The target is ribosome-binding factor A from Candidatus Enteromonas.

Target sequence: MAERNGRIKSVIGKDIAEIVMKEIKNPHIGMVSINEVVVNSDYSEARVYVTFFGEGGEKAKLKELKKSEGFVRSRLASKVDLYKAPKVTFILDETFKKAASLEEALQKEQSDLDKLKGE

Starting nanobody, numbered sequentially along the chain: EVQLVESGGGLVQAGGSLRLSCAASGSNLRPLQERWYRQAPGKQRELVASINRFDVAQYVDSVKGRFTISRDNAENTLYLQMNSLKPEDTAVYYCWDYIGRRRPGEYWGQGTQVTVSS

Co-folded model of the target and the binder:
Amino acid sequence: MAERNGRIKSVIGKDIAEIVMKEIKNPHIGMVSINEVVVNSDYSEARVYVTFFGEGGEKAKLKELKKSEGFVRSRLASKVDLYKAPKVTFILDETFKKAASLEEALQKEQSDLDKLKGE
Amino acid sequence: EVQLVESGGGLVQAGGSLRLSCAASGSNLRPLQERWYRQAPGKQRELVASINRFDVAQYVDSVKGRFTISRDNAENTLYLQMNSLKPEDTAVYYCWDYIGRRRPGEYWGQGTQVTVSS
Repeated sequence: MAERNGRIKSVIGKDIAEIVMKEIKNPHIGMVSINEVVVNSDYSEARVYVTFFGEGGEKAKLKELKKSEGFVRSRLASKVDLYKAPKVTFILDETFKKAASLEEALQKEQSDLDKLKGE
Repeated sequence: EVQLVESGGGLVQAGGSLRLSCAASGSNLRPLQERWYRQAPGKQRELVASINRFDVAQYVDSVKGRFTISRDNAENTLYLQMNSLKPEDTAVYYCWDYIGRRRPGEYWGQGTQVTVSS
């Protein structure tokens, strides 16, 4: 039961990633990275964590991508053998930015400590 | 601690092939996303290819049909098969891993030089 549920969630994630990458053609979005798909236990919801390559404007790109949630759900419905396809929700994955900020803070702290030793 | 080590670079004639490897140590978890980047002399580092945990690959237009990104989960190794190489593919190639939300951060390899002569 748990092993079969894990396989179903993995298939849903793969199908969503393929639909987004192959079938969403929007130059205002550019390249999209699917980092993680979290499907709840009854398969009613799929949260799709994304990042965008290159230039800024991530919130605007996300807004454009979210317009395709219904399309992705409809396409997913034709691919999965489930009673009802999960609702698809795109979420900007910001954990990458938090890690970079932490590294910057640690580097600054070390630099400050070195100054105190010299002084 | 995760360490990434690239290998497989070298000098090759135009039209030739190389296979790059990126071996990860210090973690047995499959990254959520893996990428190859490259940096040519005097240029900014640019994306080449990416693969996610669902084995879905993405390529920049300049390498589509020539390069193939893949992963061996048993060996915890990322590959880049580069065919039909051109002089403009000359660069230092870097692998990049994004481990996960509970262990945030990107990890970079040190790079491997690829030189394509005409």

All structures and binding effects described here are computed rather than measured, and they may be mistaken.

The first mutant combines Leu32 to Thr with Arg35 to Tyr, both in CDR1, and scores below the starting design, which remains the baseline. Leu32 originally rests against target Glu36, and Arg35 against target Phe53. The mutant cannot be placed reliably on the target, so its contacts are unknown, and neither replacement can be singled out.

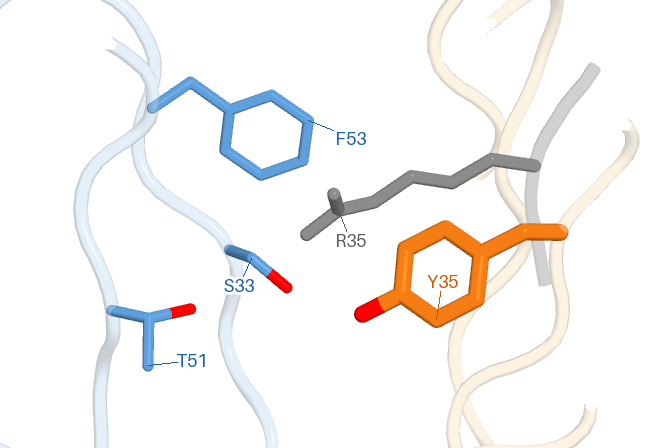
Arg35 to Tyr near target Ser33, Thr51 and Phe53, with the old side chain in gray, the new one in orange and target residues in blue. The close-ups each come from a single predicted structure, whose polar contacts are dashed; some don't hold up in repeat predictions, and the text doesn't count them.

Phe54 to Lys with Tyr59 to Arg, both in CDR2, is inferior by the score and yields no dependable model of the complex. Phe54 lies between Gly13 and Lys14 of a target helix and Val37 of a target strand, whereas Tyr59 only grazes target Met31. Lysine removes the ring and may bring a positive charge close to target Lys14, making it the likelier cause.

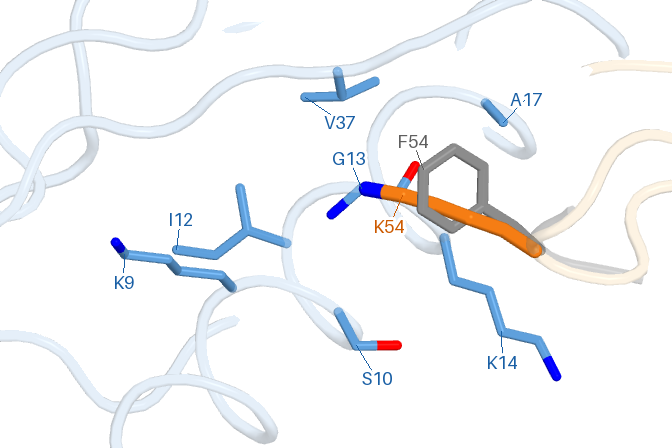
Phe54 to Lys beside target Gly13, Lys14, Ala17 and Val37.

A mutant carrying Gln33 to Asp in CDR1 and Phe54 to Thr underperforms in silico. Gln33 forms a hydrogen bond with target Ser33, which the shorter, charged aspartate may not reproduce, and threonine offers much less surface than phenylalanine. With the binding mode uncertain, either explanation is possible.

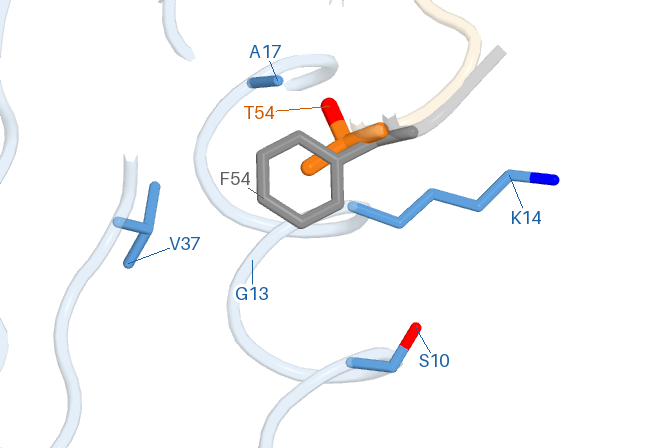
Phe54 to Thr beside target Gly13, Lys14 and Val37.

Pairing Ser50 to Asp in CDR2 with Phe54 to Gly is predicted to be deleterious, and again no clear pose emerges. Ser50 sits at the edge of target Phe53, a nonpolar neighbor that is probably a poor match for a carboxylate. Glycine, meanwhile, leaves no side chain to cover target Gly13, Lys14 and Val37.

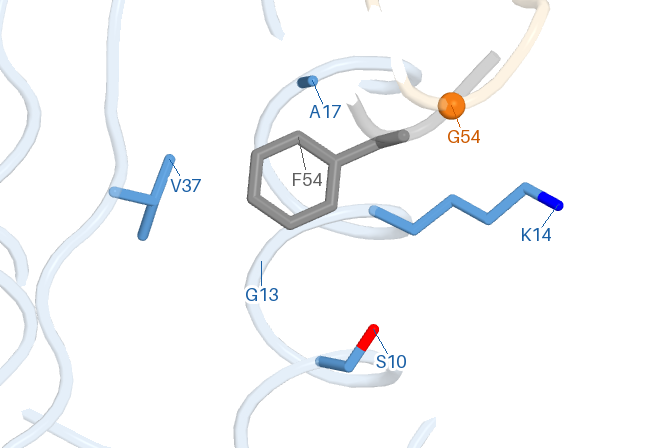
Phe54 to Gly, with target Gly13, Lys14 and Val37.

Asn52 to Leu in CDR2, together with Pro104 to Ser in CDR3, is expected to hurt. Asn52 hydrogen bonds to the backbone of target Ile34, something a leucine side chain cannot do, while Pro104 brushes target Thr95 and Ala99. The lost bond is a plausible cause, but the mutant has no trustworthy pose and the two effects cannot be separated.

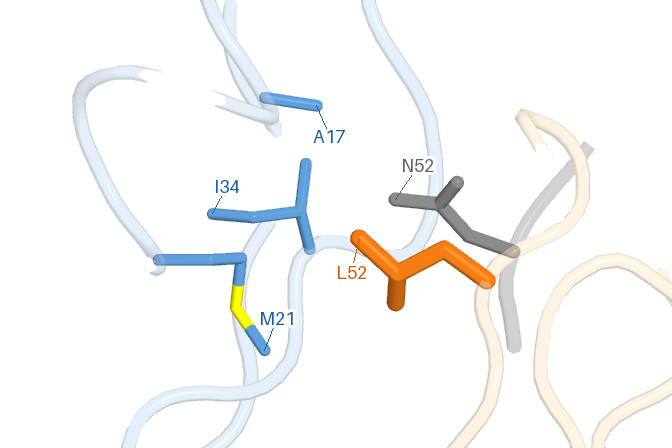
Asn52 to Leu near target Ala17, Met21 and Ile34.

With Arg53 to Ser in CDR2 and Pro104 to Trp, the nanobody scores below the baseline and its placement becomes uncertain. Both original residues make only marginal contact, Arg53 with target Asn35 and Pro104 with target Thr95 and Ala99, so the contacts do little to explain the result.

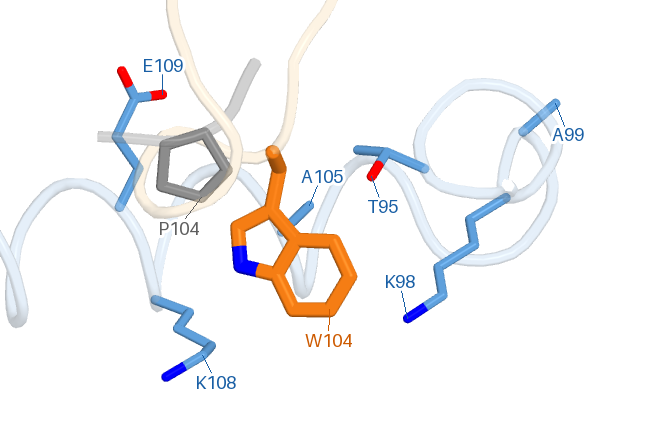
Pro104 to Trp alongside target Thr95, Lys98 and Ala99.

Arg35 to Tyr on its own underperforms in silico, with no reliable pose. This replacement is thus unfavorable even when Leu32 is left intact. The flat, charged guanidinium group of arginine can lie against an aromatic ring and may suit target Phe53 particularly well.

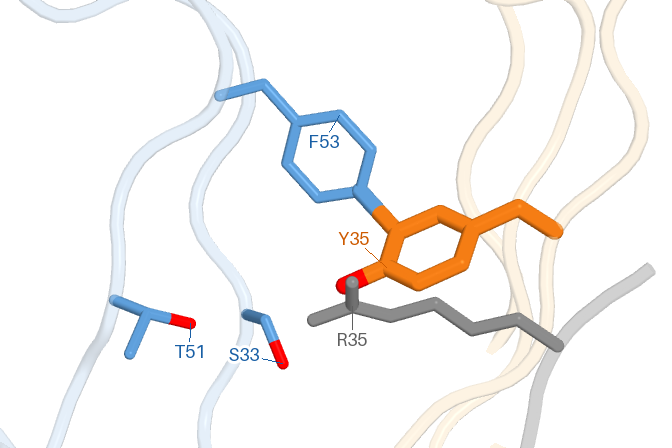
Arg35 to Tyr with target Ser33, Thr51 and Phe53.

The single replacement Pro104 to Gln is predicted to be deleterious and leaves the complex poorly defined. Proline's light contact with target Thr95 and Ala99 seems too little to account for this. Since every mutant lacking it underperforms, its ring may serve mainly to restrain the CDR3 backbone.

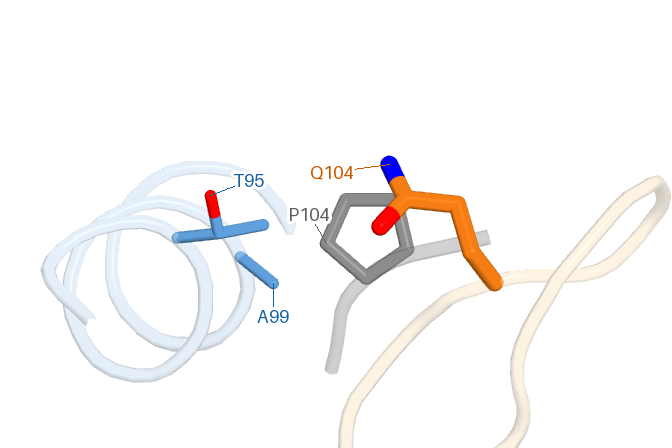
Pro104 to Gln near target Thr95 and Ala99.

Arg101 to His in CDR3 scores about level with the baseline and is not retained. Arg101 forms salt bridges with target Glu36 and Asp93 and leans on target Tyr49, whereas histidine only skims target Leu102. Binder Leu32 also loses contact with target Glu36, and binder Trp96 with target Phe96. However, binder Arg53 takes over the salt bridge to Glu36, which may offset these losses.

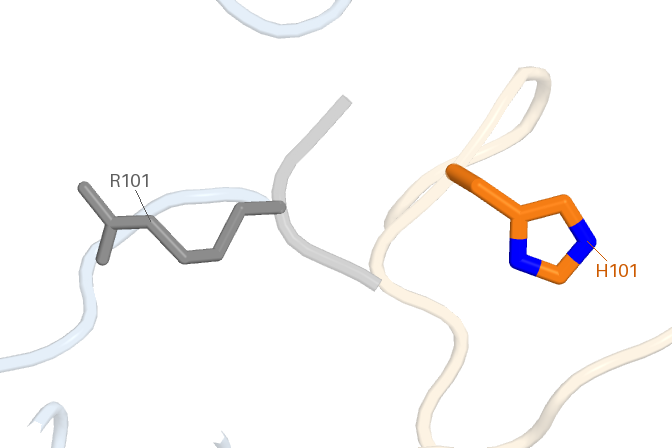
Arg101 to His, with no target residue close enough to be drawn.

Arg53 to Lys combined with Phe54 to Lys is inferior by the score, and the model gives no convincing arrangement. The first replacement preserves the charge of a residue that scarcely reaches target Asn35. The second removes the ring from target Gly13, Lys14 and Val37, a loss shared with three earlier underperforming mutants. This suggests a preference for an aromatic residue, although each of these mutants also carries another replacement.

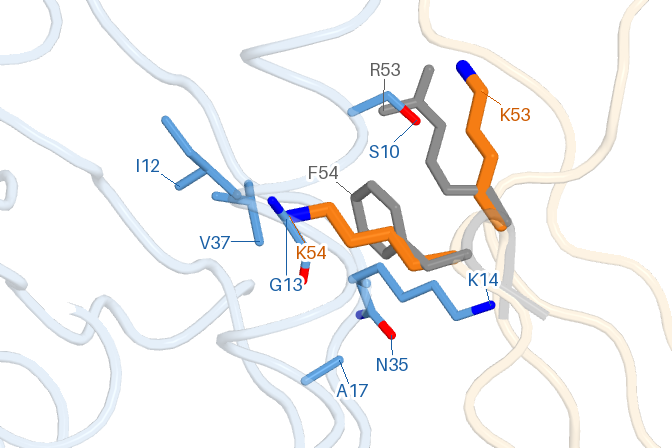
Phe54 to Lys and Arg53 to Lys near target Gly13, Lys14, Asn35 and Val37.

Val56 to Pro in CDR2 is expected to hurt. Valine nestles against Glu18 and Met21 on the target helix, and the mutant has no well-defined pose. Proline is also nonpolar, but it lacks a backbone NH and restricts the chain, so it may distort this part of the loop.

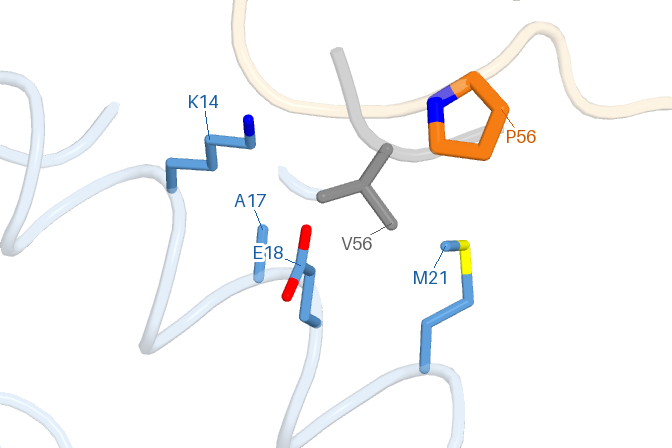
Val56 to Pro facing target Lys14, Ala17, Glu18 and Met21.

Replacing Tyr98 with Leu in CDR3 gives a mutant that scores below the baseline and cannot be positioned with confidence. Tyr98 lies against target Asn35 and hydrogen bonds to target Asp93 and Thr95. Leucine has neither a ring nor a polar group, and probably leaves these polar neighbors without a partner.

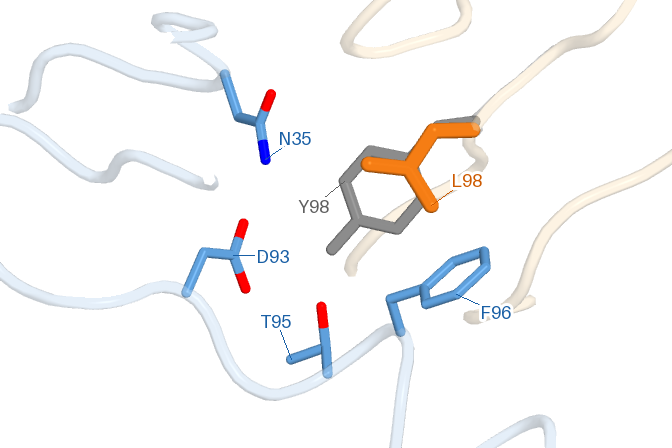
Tyr98 to Leu among target Asn35, Asp93, Thr95 and Phe96.

Arg35 to Lys plus Tyr98 to Trp underperforms in silico, again without a credible pose. Lysine keeps the charge but lacks arginine's flat end for meeting target Phe53. Tryptophan remains aromatic, but it is bulkier and may be unable to present its NH to target Asp93 or Thr95. Either replacement could be responsible.

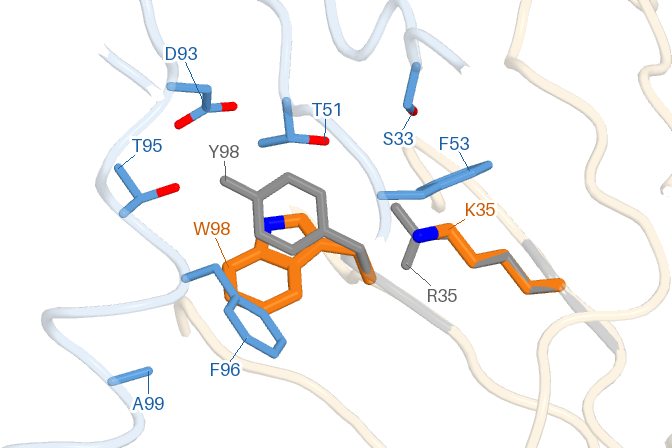
Tyr98 to Trp and Arg35 to Lys with target Ser33, Phe53, Asp93, Thr95 and Phe96.

Tyr59 to Arg with Gly105 to Tyr in CDR3 is superior by the score and becomes the new baseline. Arg59 grazes target Met31 just as tyrosine does. Gly105 has no persistent contact, whereas Tyr105 settles against Thr95 and Ala99 on a target helix. The added surface is the likelier source of the gain, though it is not tested alone. The gain comes despite binder Tyr98 losing its hydrogen bond to target Thr95, and binder Arg101 losing both its contact with target Tyr49 and its salt bridge to target Asp93.

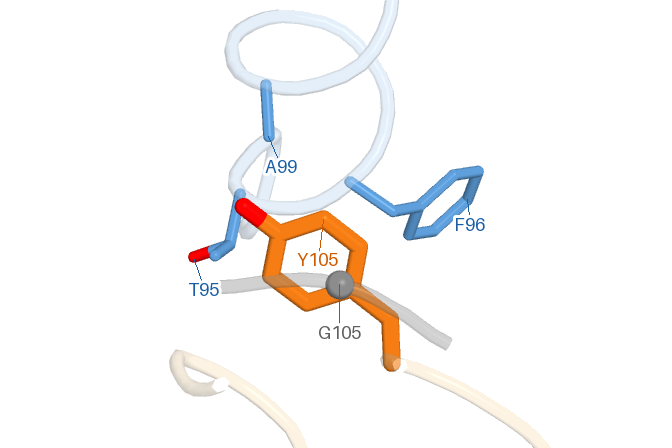
Gly105 to Tyr beside target Thr95, Phe96 and Ala99.

Tyr98 to His with Tyr105 to Asn is predicted to be neutral, and the baseline is unchanged. In that baseline, Tyr98 contacts target Asn35 and Phe96 and hydrogen bonds to target Asp93; histidine keeps the Phe96 contact and bonds to target Thr95 instead. Asn105 gives up tyrosine's close fit against target Thr95 and Ala99, only brushing Thr95 and Phe96. Elsewhere, binder Ser50 meets target Phe53 more fully and binder Arg101 regains its salt bridge to Asp93, possibly in compensation. A compact polar ring thus appears acceptable at position 98.

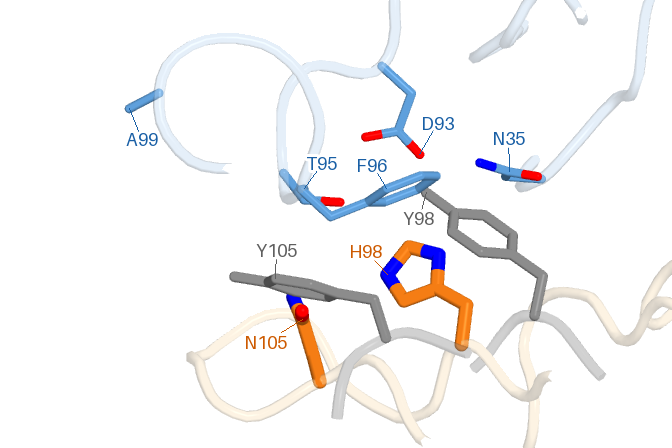
Tyr98 to His and Tyr105 to Asn near target Asn35, Asp93, Thr95, Phe96 and Ala99.

Arg103 to Gly in CDR3 scores far below the baseline, with no reliable pose. In the baseline, binder Arg103 lies against target Glu103 and forms a salt bridge with it. Glycine removes that interaction and also frees the backbone next to binder Pro104, and both effects may contribute.

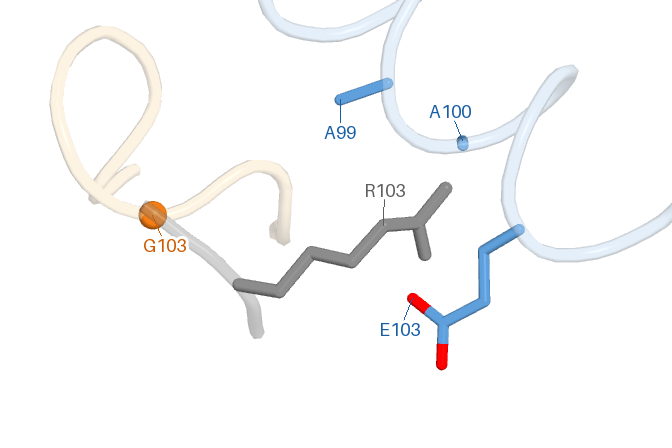
Arg103 to Gly near target Ala99, Ala100 and Glu103.

The mutant with Gln33 to Asn and Ser50 to Phe outperforms the baseline in silico by a wide margin and replaces it. Asn33 keeps the hydrogen bonds that glutamine makes in the previous baseline to target Ser33 and Asn35. Serine at position 50 hardly reaches target Phe53, whereas phenylalanine spans target Met21, Met31, Val32, Ser33 and Phe53. Filling this largely hydrophobic patch probably explains the gain, and fits the earlier result for the Asp50 mutant, although neither replacement is isolated.

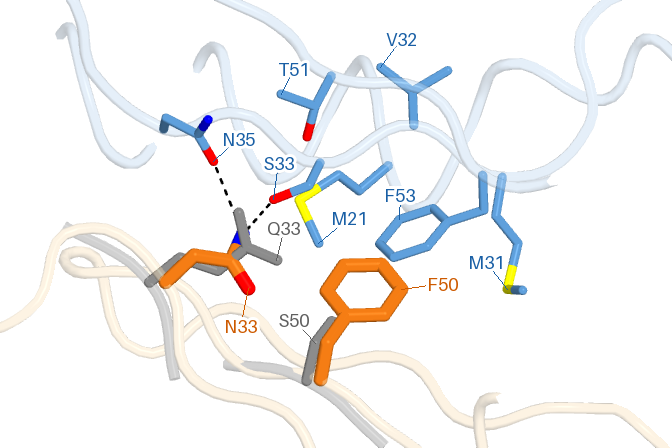
Ser50 to Phe and Gln33 to Asn with target Met21, Met31, Val32, Ser33, Asn35 and Phe53.

Arg35 to Leu together with Arg103 to Tyr is expected to hurt. Leu35 keeps the contact with target Phe53 and adds target Phe96, while position 103 has no lasting contact either in this baseline or in the mutant. The nanobody shifts, however: its Asn33 loses the hydrogen bonds to target Ser33 and Asn35, and its Val56 leaves target Ala17. New interactions of binder Arg53 with target Asn35 and binder Arg101 with target Glu36 apparently do not compensate. One or both replaced arginines may help set the pose or the loop shape.

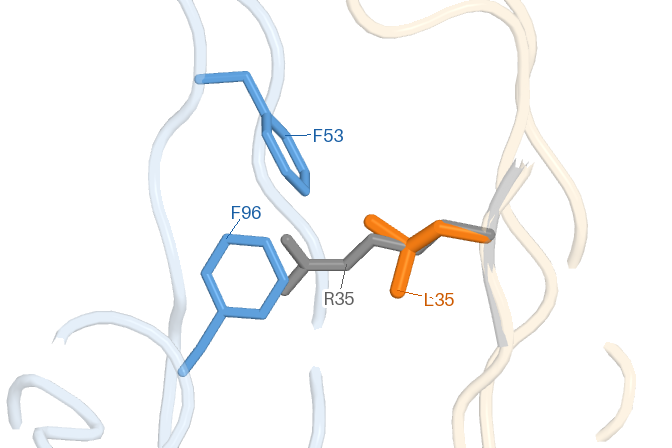
Arg35 to Leu beside target Phe53 and Phe96.

Phe54 to Tyr is predicted to be beneficial and is carried forward. The ring stays against target Gly13, Lys14 and Val37, trades target Ala17 for Glu36, and gains a hydrogen bond to the Val37 backbone, presumably through the new hydroxyl. Binder Asn33 gives up its earlier bonds to target Ser33 and Asn35 but now rests on Asn35 and bonds to its backbone, as does binder Arg53. Unlike lysine, threonine or glycine, tyrosine preserves the aromatic surface, and its polar tip appears well suited to the target strand.

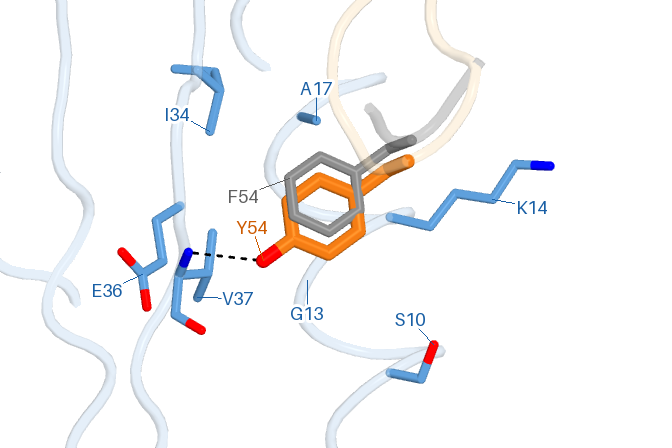
Phe54 to Tyr among target Gly13, Lys14, Ala17, Glu36 and Val37.

This last mutant is the best design overall, scoring far above the starting nanobody with a confidently predicted interface. It carries Gln33 to Asn, Ser50 to Phe, Phe54 to Tyr, Tyr59 to Arg and Gly105 to Tyr.

Final sequence: EVQLVESGGGLVQAGGSLRLSCAASGSNLRPLNERWYRQAPGKQRELVAFINRYDVAQRVDSVKGRFTISRDNAENTLYLQMNSLKPEDTAVYYCWDYIGRRRPYEYWGQGTQVTVSS

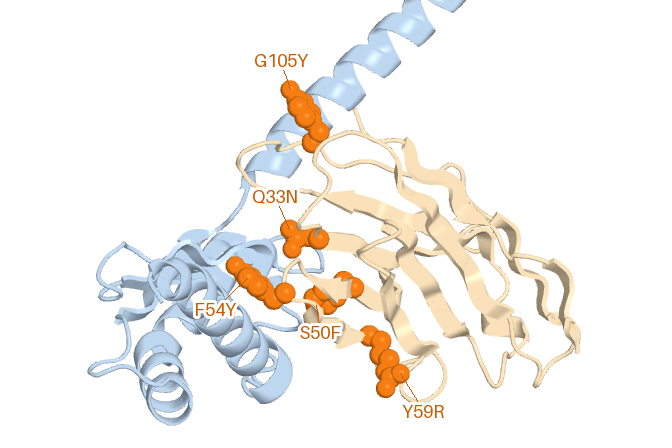
The whole final complex, with the target in pale blue, the nanobody in pale orange and side chains that differ from the start as orange spheres.

On this target, the predictions favor a large hydrophobic ring at binder position 50, covering target Met21, Met31 and Phe53 with support from framework Leu47 and Val60. They favor an aromatic residue at position 54, preferably tyrosine, between the target's helix and strand, with binder Val56 against the same helix. The target backbone at Ile34, Asn35 and Val37 calls for hydrogen-bonding partners, supplied by binder Asn33, Asn52, Arg53 and Tyr54. Binder position 98 suits a polar ring, tyrosine or possibly histidine, near target Asp93, Thr95 and Phe96.

The predictions also favor keeping binder Arg35, Arg103 and Pro104, whereas the salt bridges of Arg101 appear dispensable. Tyr105 is less certain, since it is not among the main contacts of the final model. They disfavor proline at position 56, leucine at 98 and glycine at 103. On the weaker evidence of paired replacements, they also disfavor aspartate at 50, leucine at 52 and nonaromatic residues at 54.